Mutating a minibinder against methylthioribulose-1-phosphate dehydratase

The starting design is a 76-residue minibinder that lays two helices against methylthioribulose-1-phosphate dehydratase from Gammaproteobacteria. All structures and binding effects here are computed, not measured.

Target: MSNSHPQSIIDAGRWIDAQGWCPATGGNFSLRDGAGEVLITASGRHKGHLCEADLLRVDLAGAALDSTLKPSAETLLHTQLYQLDSKIGAVLHTHSVSATVLSLTSPGDWLGIEQLEMQKSLSGNQTHDAAIRIAIFDNTQDMQALAQTVAQRWQQGALSWGLLVRGHGLYAWGRDMAEARRHLEGLEFLFACQLELKRLGVAP

Starting binder: SEEEKLEELIEKTENLIDVMGELIVSITRILKAIAKAKKSGDKEKEKKLKKSLKRLLANLAVAAKEAKMLIKVIKQ

Co-folded model of the target and the binder:
Amino acid sequence: MSNSHPQSIIDAGRWIDAQGWCPATGGNFSLRDGAGEVLITASGRHKGHLCEADLLRVDLAGAALDSTLKPSAETLLHTQLYQLDSKIGAVLHTHSVSATVLSLTSPGDWLGIEQLEMQKSLSGNQTHDAAIRIAIFDNTQDMQALAQTVAQRWQQGALSWGLLVRGHGLYAWGRDMAEARRHLEGLEFLFACQLELKRLGVAP
Amino acid sequence: SEEEKLEELIEKTENLIDVMGELIVSITRILKAIAKAKKSGDKEKEKKLKKSLKRLLANLAVAAKEAKMLIKVIKQ
Repeated sequence: MSNSHPQSIIDAGRWIDAQGWCPATGGNFSLRDGAGEVLITASGRHKGHLCEADLLRVDLAGAALDSTLKPSAETLLHTQLYQLDSKIGAVLHTHSVSATVLSLTSPGDWLGIEQLEMQKSLSGNQTHDAAIRIAIFDNTQDMQALAQTVAQRWQQGALSWGLLVRGHGLYAWGRDMAEARRHLEGLEFLFACQLELKRLGVAP
Repeated sequence: SEEEKLEELIEKTENLIDVMGELIVSITRILKAIAKAKKSGDKEKEKKLKKSLKRLLANLAVAAKEAKMLIKVIKQ
């Protein structure tokens, strides 16, 4: 399956919108599309109703290559991830309630998840018994600074599957769109479970 | 196992080398874009492109440093 195919972004948007994870014009989706190029959704488009004209190509600096469309400042998070790991082929940024609330209400730099079977949906996990952690970054409108902070923490250990931005949302990724969607779906299930556990007073 | 650890180190090194190649392509394109912005007098675009160039160069330097360290370990 080709990661450069515009249709896979359009299909992902419809699927994500059906879940309620890209309200209003929130979210952005991208594919690695050739050496040093990224295909990404344009700013200000409803992500459930994308067409090919809503996509633009940017380089690894986030600059538009051949389009008059303006890339979102959040494009820099996508291009940073592509620069940190050559195996990342797709990145999905969403604004679910669960991700937003958990990132806001969890102290420190990590959200811990354990004892949930759906941890196995995340690449490299064969059991519910091994605790996993999802990195949390403080929100800012300075996307270049946030991208640099992500790179700095990556040096302490490569991140897997996704990262949270406090009070903002999730960036999930994979080797291709199929894996990115699986990681997104798995993480959102885990976050929904974790949020319900907090509501019940069972989890911190 | 020692074999699994060596394979992981080689794969991580290959990943860094691949990223460095992509960074070089992006740097080449952004240098051309900076020259174009200078000729057209677009100071705002030139400033943004120069900030992005600085970040790409820093990322290249970090990747190169890490690749060098991993290669030393593999050679042992």

On the binder's first helix, Glu11, Glu22 and Arg29 form salt bridges with target Lys87, Arg32 and Glu37, while Asn15 and Ser26 hydrogen-bond to target loops. On the second, Leu56 rests against target Leu60 and Ala61, and Asn59 hydrogen-bonds to target Gln83. Mutated residues always belong to the binder.

The first variant changes Arg29 to Phe and Ile30 to Val. Arg29 bonds to target Glu37 and the Gly36 backbone; Ile30 grazes target Ala61. Which direction does binding move?

Prediction: Downward, with no reliable placement of the binder. Phenylalanine cannot make either polar bond, which may contribute.

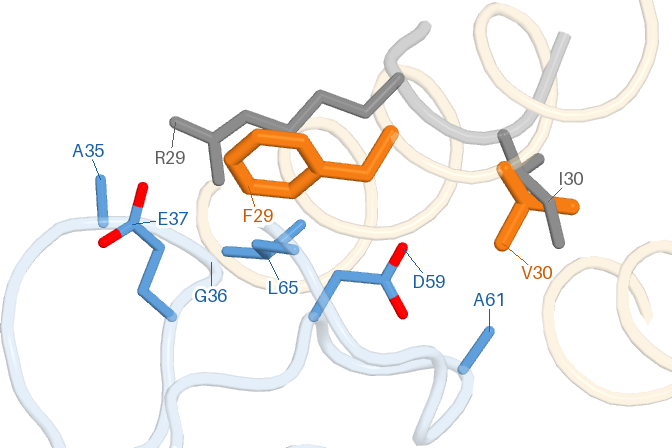
Arg29 to Phe and Ile30 to Val, overlaid on the earlier pose near target Glu37 and Ala61, with old side chains gray, new ones orange and target residues blue. Dashes in these pictures mark polar contacts in a single prediction; the text counts only contacts that most of the models share.

Asn15 hydrogen-bonds to target Ser86, which binder Asp18 also touches. On a budget reserved for improvements, does Asn15 to Lys with Asp18 to Thr qualify?

Prediction: It doesn't; binding goes down and the pose is uncertain. Lysine probably cannot reproduce the short amide's bonds to this loop.

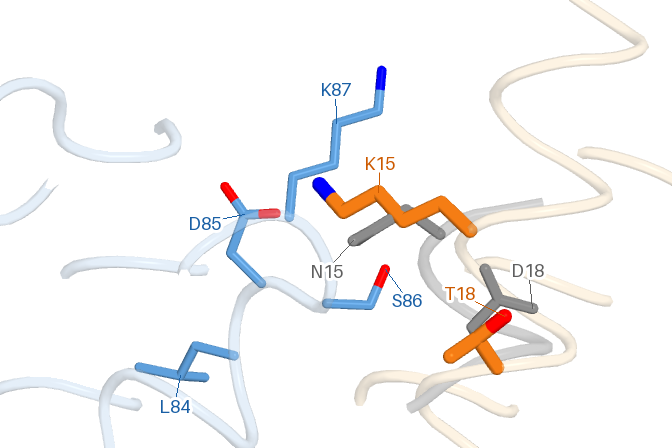
Asn15 to Lys and Asp18 to Thr beside target Asp85 and Ser86.

Ile30 only brushes target Ala61, and Lys48 has no lasting partner. What's the verdict on Ile30 to Val with Lys48 to Tyr?

Prediction: Favourable, with far better binding, making this the running best. The binder shifts, Val30 meets target Asp59, and Tyr48 lies against target Ala63 while hydrogen-bonding to the Ala64 backbone. A fuller grip on this loop likely helps, though the two contributions cannot be separated.

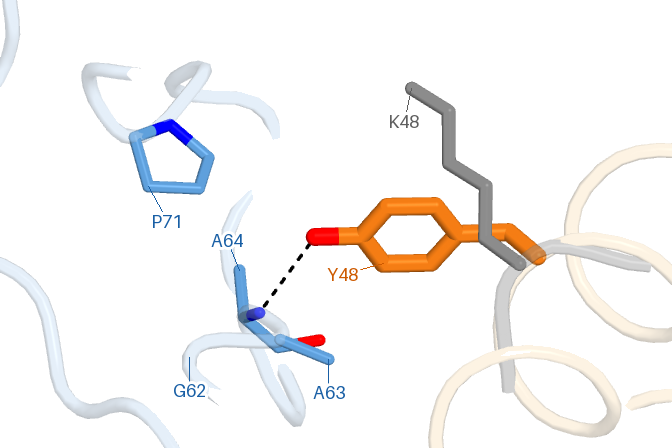
Lys48 to Tyr near target Ala63 and Ala64, with the old binder overlaid on the new pose.

Glu22 and Arg29 pair with target Arg32 and Glu37. How does Glu22 to Phe with Arg29 to Leu affect the bound state?

Prediction: It is greatly destabilised, and no clear pose emerges. Putting hydrophobic groups in place of two salt bridges probably leaves the target's charges poorly compensated.

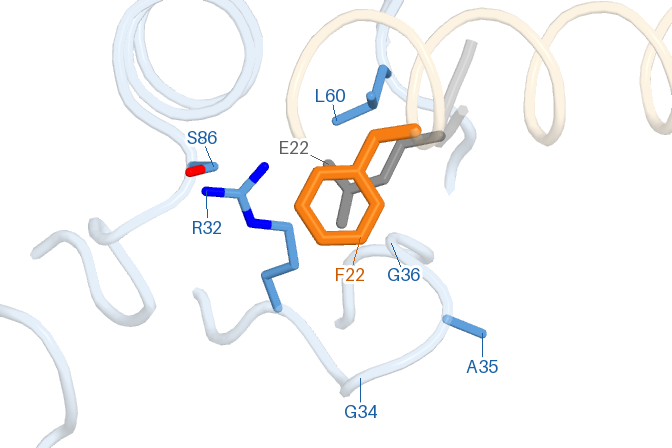
Glu22 to Phe beside target Arg32 and Gly36.

Lys36 grazes target Asp66, and Ser52 hydrogen-bonds to target Asp59. Where does binding go with Lys36 to Ala and Ser52 to Thr?

Prediction: Downward. Ala36 makes no lasting contact, and Thr52 bonds to target Gln144 in a shifted pose. Threonine's extra methyl may fit poorly beside Asp59.

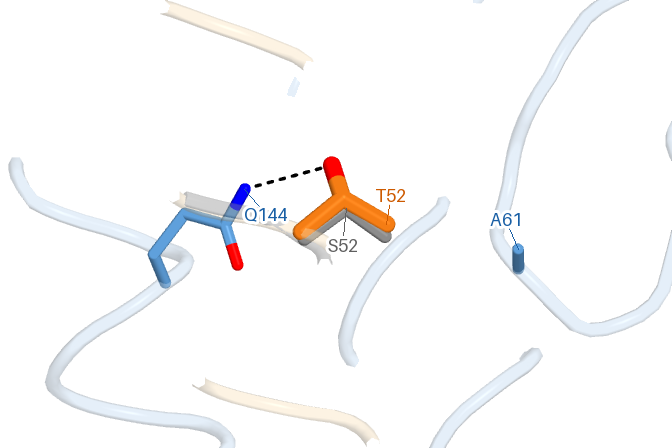
Ser52 to Thr near target Ala61 and Gln144, with the old binder overlaid on the new pose.

Tyr48 holds target Ala63 and Ala64, while Leu56 covers target Leu60 and Ala61. Does Tyr48 to Val with Leu56 to Arg earn a place in the budget?

Prediction: No; binding falls sharply, without a dependable pose. Valine lacks tyrosine's reach and hydroxyl, and arginine plausibly brings charge onto a nonpolar patch.

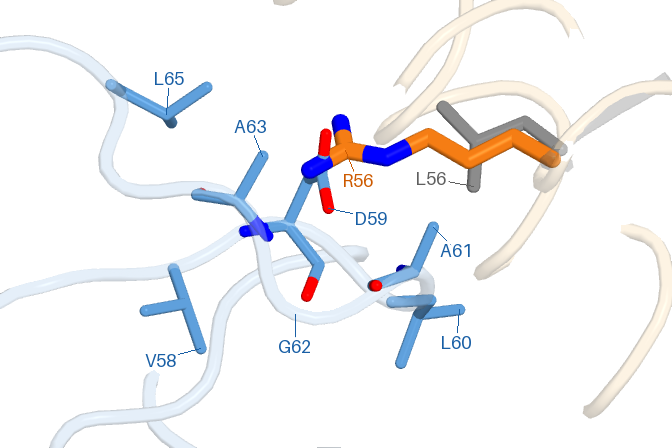
Leu56 to Arg, overlaid on the earlier pose near target Leu60 and Ala61.

Val19 rests on target Gln83, and Arg55 on target Ala61. What's the verdict on Val19 to Gln with Arg55 to Lys?

Prediction: Unfavourable, with weaker binding. Lys55 keeps the contact and Gln19 gains a hydrogen bond to the Gln83 backbone. That bond may not repay the cost of stripping water from a polar side chain.

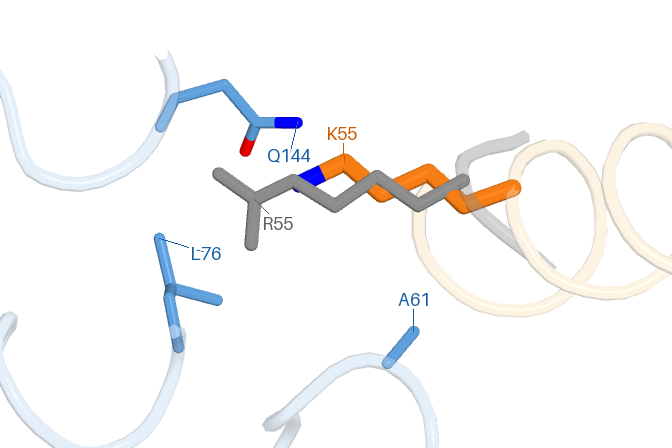
Arg55 to Lys beside target Ala61, Leu76 and Gln144.

Leu23 lies against target Leu60, and Arg29 bonds to target Glu37 and the Ala35 backbone. What do Leu23 to Arg and Arg29 to Lys do to the bound state?

Prediction: They strongly destabilise it, leaving the pose unresolved. Lysine preserves the charge at 29, so the new charge beside hydrophobic Leu60 seems the likelier cause.

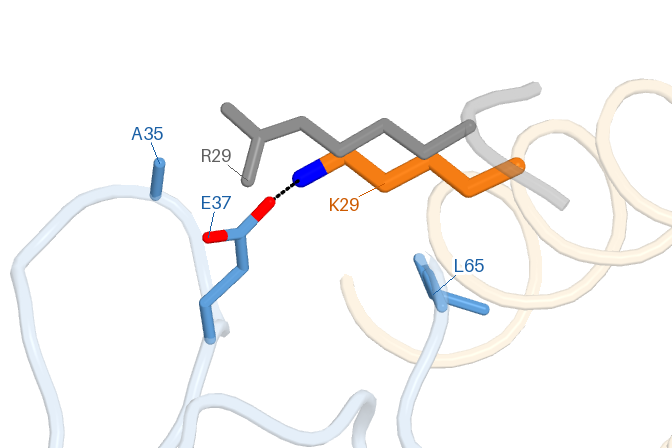
Arg29 to Lys beside target Ala35, Glu37 and Leu65.

Ser26 hydrogen-bonds to the target backbone at Gly36 and Leu60, as Tyr48 does at Ala64. Which way does binding move with Ser26 to Thr and Tyr48 to Lys?

Prediction: Downward. The binder shifts, Thr26 merely touches Leu60, and Lys48 finds no steady partner. The lost bonds to the backbone are a likely reason.

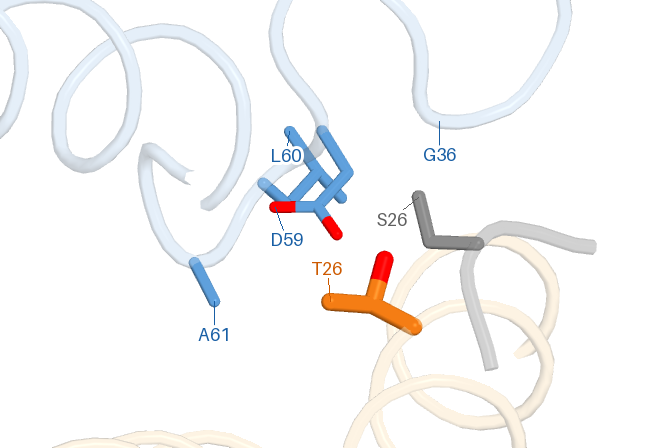
Ser26 to Thr beside target Gly36 and Leu60.

Ser52 bonds to target Asp59, and Glu66 skims target Gln155. Does Ser52 to Leu with Glu66 to Lys qualify as an improvement?

Prediction: It qualifies; binding goes up, and both mutations enter the running best. Leu52 settles against target Ala61 and Ala63 in a shifted pose, while Lys66 stays peripheral. Nonpolar packing may outweigh the lost hydrogen bond, though the charge reversal could also matter.

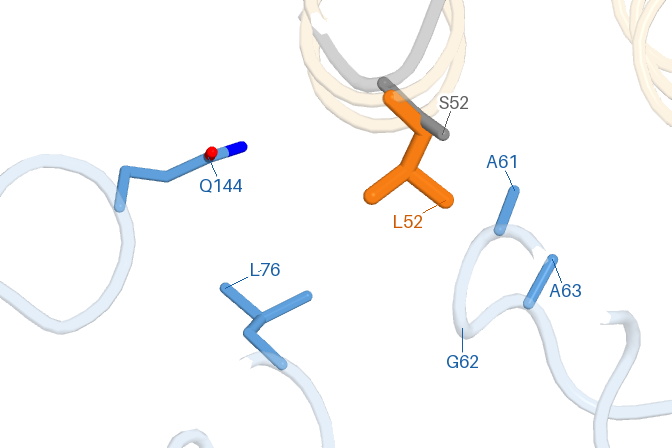
Ser52 to Leu near target Ala61 and Ala63, with the old binder overlaid on the new pose.

Leu49 grazes target Ala63, and Arg55 lightly touches target Ala61, Gln83 and Gln144, among others. What's the verdict on Leu49 to Gln with Arg55 to Glu?

Prediction: Very unfavourable, with no trustworthy pose. Such light contacts do not explain so large a loss.

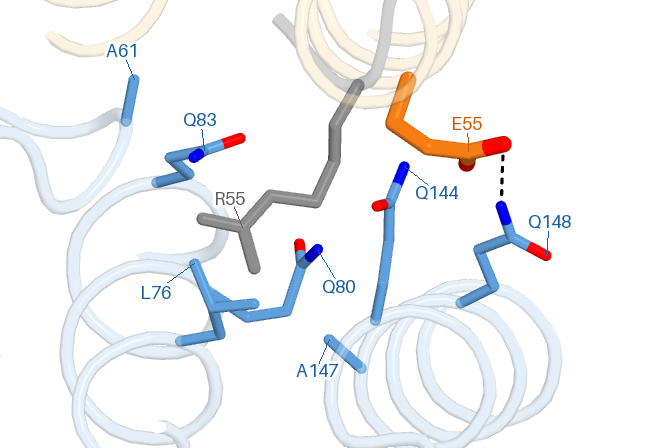
Arg55 to Glu near target Ala61, Gln83 and Gln144.

Arg29 now pairs with target Asp59 and bonds to the Gly36 backbone; Leu52 covers target Ala61 and Ala63. How does the bound state respond to Arg29 to Asn with Leu52 to Ser?

Prediction: It is stabilised, and this variant becomes the running best. The pose shifts, with Asn29 hydrogen-bonding to target Glu37 and Ser52 regaining Asp59. Since serine is a reversion, the best residue at 52 may depend on its neighbours and the pose.

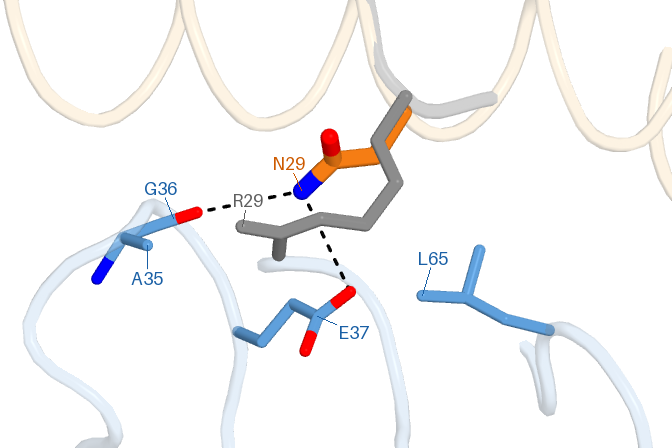
Arg29 to Asn near target Gly36 and Glu37, with the old binder overlaid on the new pose.

Binder Ser52 and Asn59 hydrogen-bond to target Asp59 and Gln83, respectively. Which direction does binding take with Ser52 to Val and Asn59 to Ala?

Prediction: Steeply downward, and the binder cannot be placed reliably. Neither new side chain can hydrogen-bond, which probably loosens the second helix's hold.

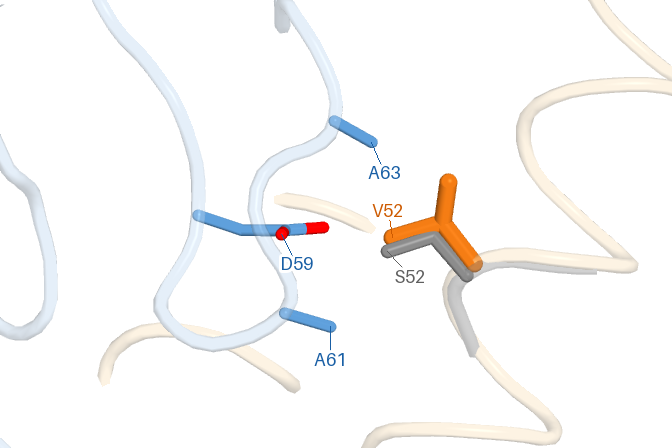
Ser52 to Val, overlaid on the earlier pose near target Asp59, Ala61 and Ala63.

Val25 sits against target Ala35 and Gly36, and Lys45 bonds to the target backbone at Ala64 and Ser67. Is Val25 to Tyr with Lys45 to Leu worth the budget?

Prediction: No; binding is far weaker and the pose uncertain. Tyrosine may crowd the loop, and leucine cannot replace lysine's hydrogen bonds.

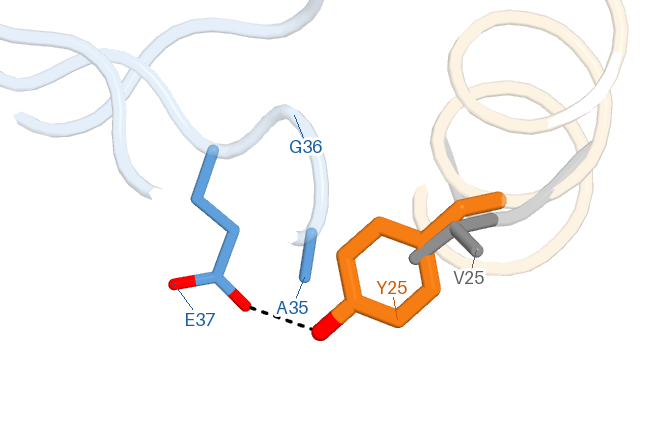
Val25 to Tyr beside target Ala35, Gly36 and Glu37.

Lys45 and Tyr48 both bond to the target's Ala64 backbone, with the ring also covering Ala63. What's the verdict on Lys45 to His with Tyr48 to Gln?

Prediction: Neutral. Binding is about the same, and the running best stands. Gln48 only brushes Ala63, but His45 keeps the Ala64 bond and leans on target Asp66 and Ser67, perhaps compensating.

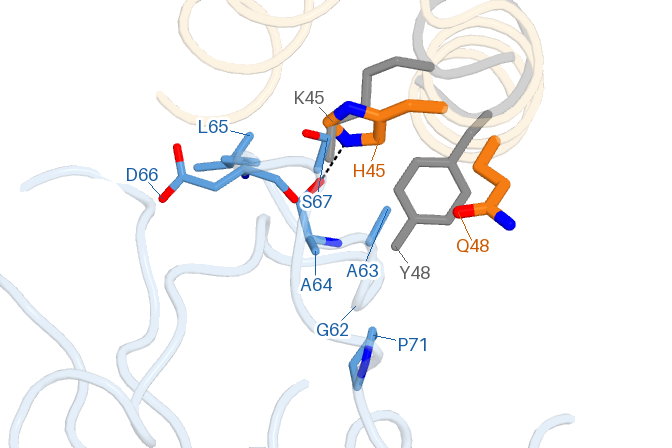
Lys45 to His and Tyr48 to Gln along target Ala63, Ala64, Asp66 and Ser67.

Ser26 nestles against target Gly36 and Leu60, bonding to their backbones, while Lys45 reaches target Ala64 and Ser67. How do Ser26 to Leu and Lys45 to Thr affect the bound state?

Prediction: It is severely destabilised, with no convincing pose. Leucine is probably too bulky for serine's niche, and threonine may be too short to reach the loop.

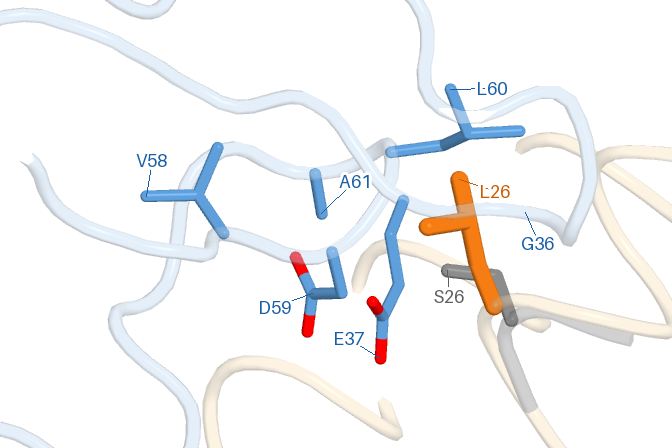
Ser26 to Leu, overlaid on the earlier pose near target Gly36 and Leu60.

Val19 touches target Gln83, and binder Asn59 hydrogen-bonds to it. Where does binding move with Val19 to Ser and Asn59 to Gln?

Prediction: Downward, although Gln59 keeps the bond and Ser19 adds one to the Gln83 backbone. As with glutamine at 19, a polar bond may be a poor trade for valine's packing.

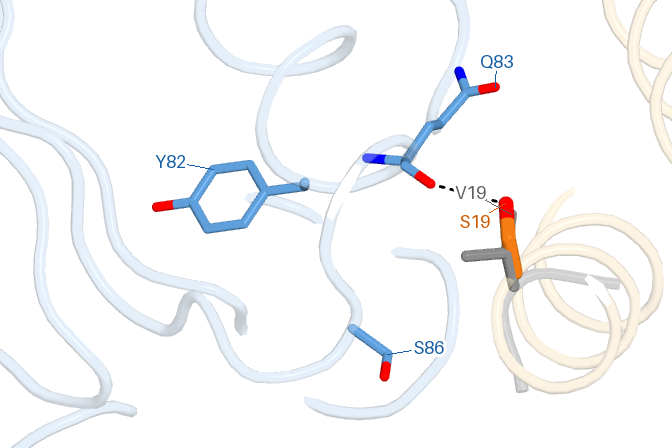
Val19 to Ser beside target Tyr82, Gln83 and Ser86.

Leu49 skims target Ala64, and Ser52 bonds to target Asp59. Does Leu49 to Met with Ser52 to Ala make the budget?

Prediction: It doesn't; binding drops greatly. Both new residues make only glancing contacts, and binder Glu22 and Lys45 lose their bonds to target Gly36 and Ser67. Alanine offers neither serine's hydroxyl nor leucine's packing surface, which may explain part of the loss.

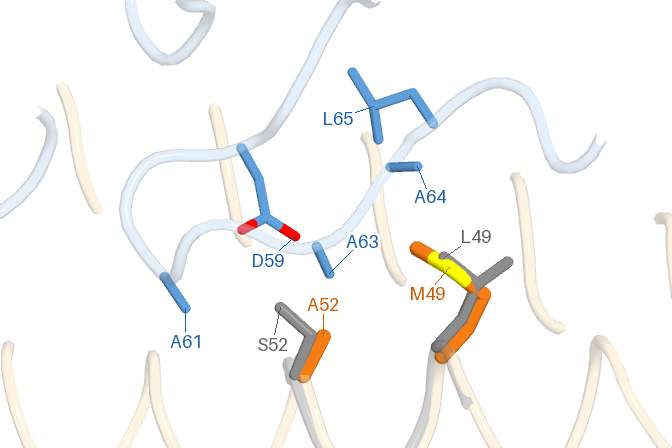
Ser52 to Ala and Leu49 to Met near target Asp59, Ala61 and Ala64.

The best design overall carries Arg29 to Asn, Ile30 to Val, Lys48 to Tyr and Glu66 to Lys. It has a confidently modelled interface and is predicted to bind far better than the start.

Final binder: SEEEKLEELIEKTENLIDVMGELIVSITNVLKAIAKAKKSGDKEKEKYLKKSLKRLLANLAVAAKKAKMLIKVIKQ

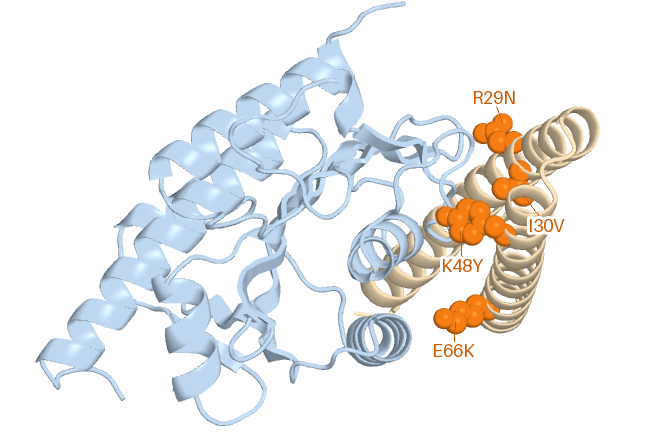
The final complex, with the target pale blue, the binder pale orange and side chains that differ from the start as orange spheres.

Against this loop-rich site, the predictions favour compact polar residues on the binder's first helix: Asn15 for target Leu84 and Ser86, Ser26 for the Gly36 and Leu60 backbones, and Asn29 for Glu37. Binder Glu22 also reaches the target's Gly36 backbone, and Val19, Leu23, Val25 and Val30 supply modestly sized packing surfaces.

On the second helix, they favour hydrophobic Leu56 over target Leu60 and Ala61, Asn59 bonding to target Gln83, and side chains at 45 and 48 that grip the loop around target Ala64. Lysine with tyrosine does about as well there as histidine with glutamine. Position 52 suits serine bonded to target Asp59 or, in another pose, leucine against the loop's alanines.

Because the mutations come in pairs, single-position lessons remain inferences. The predictions argue against bulk at binder positions 25 and 26, arginine at 23 or 56, polar residues at 19, and hydrophobic residues at 22 or 29.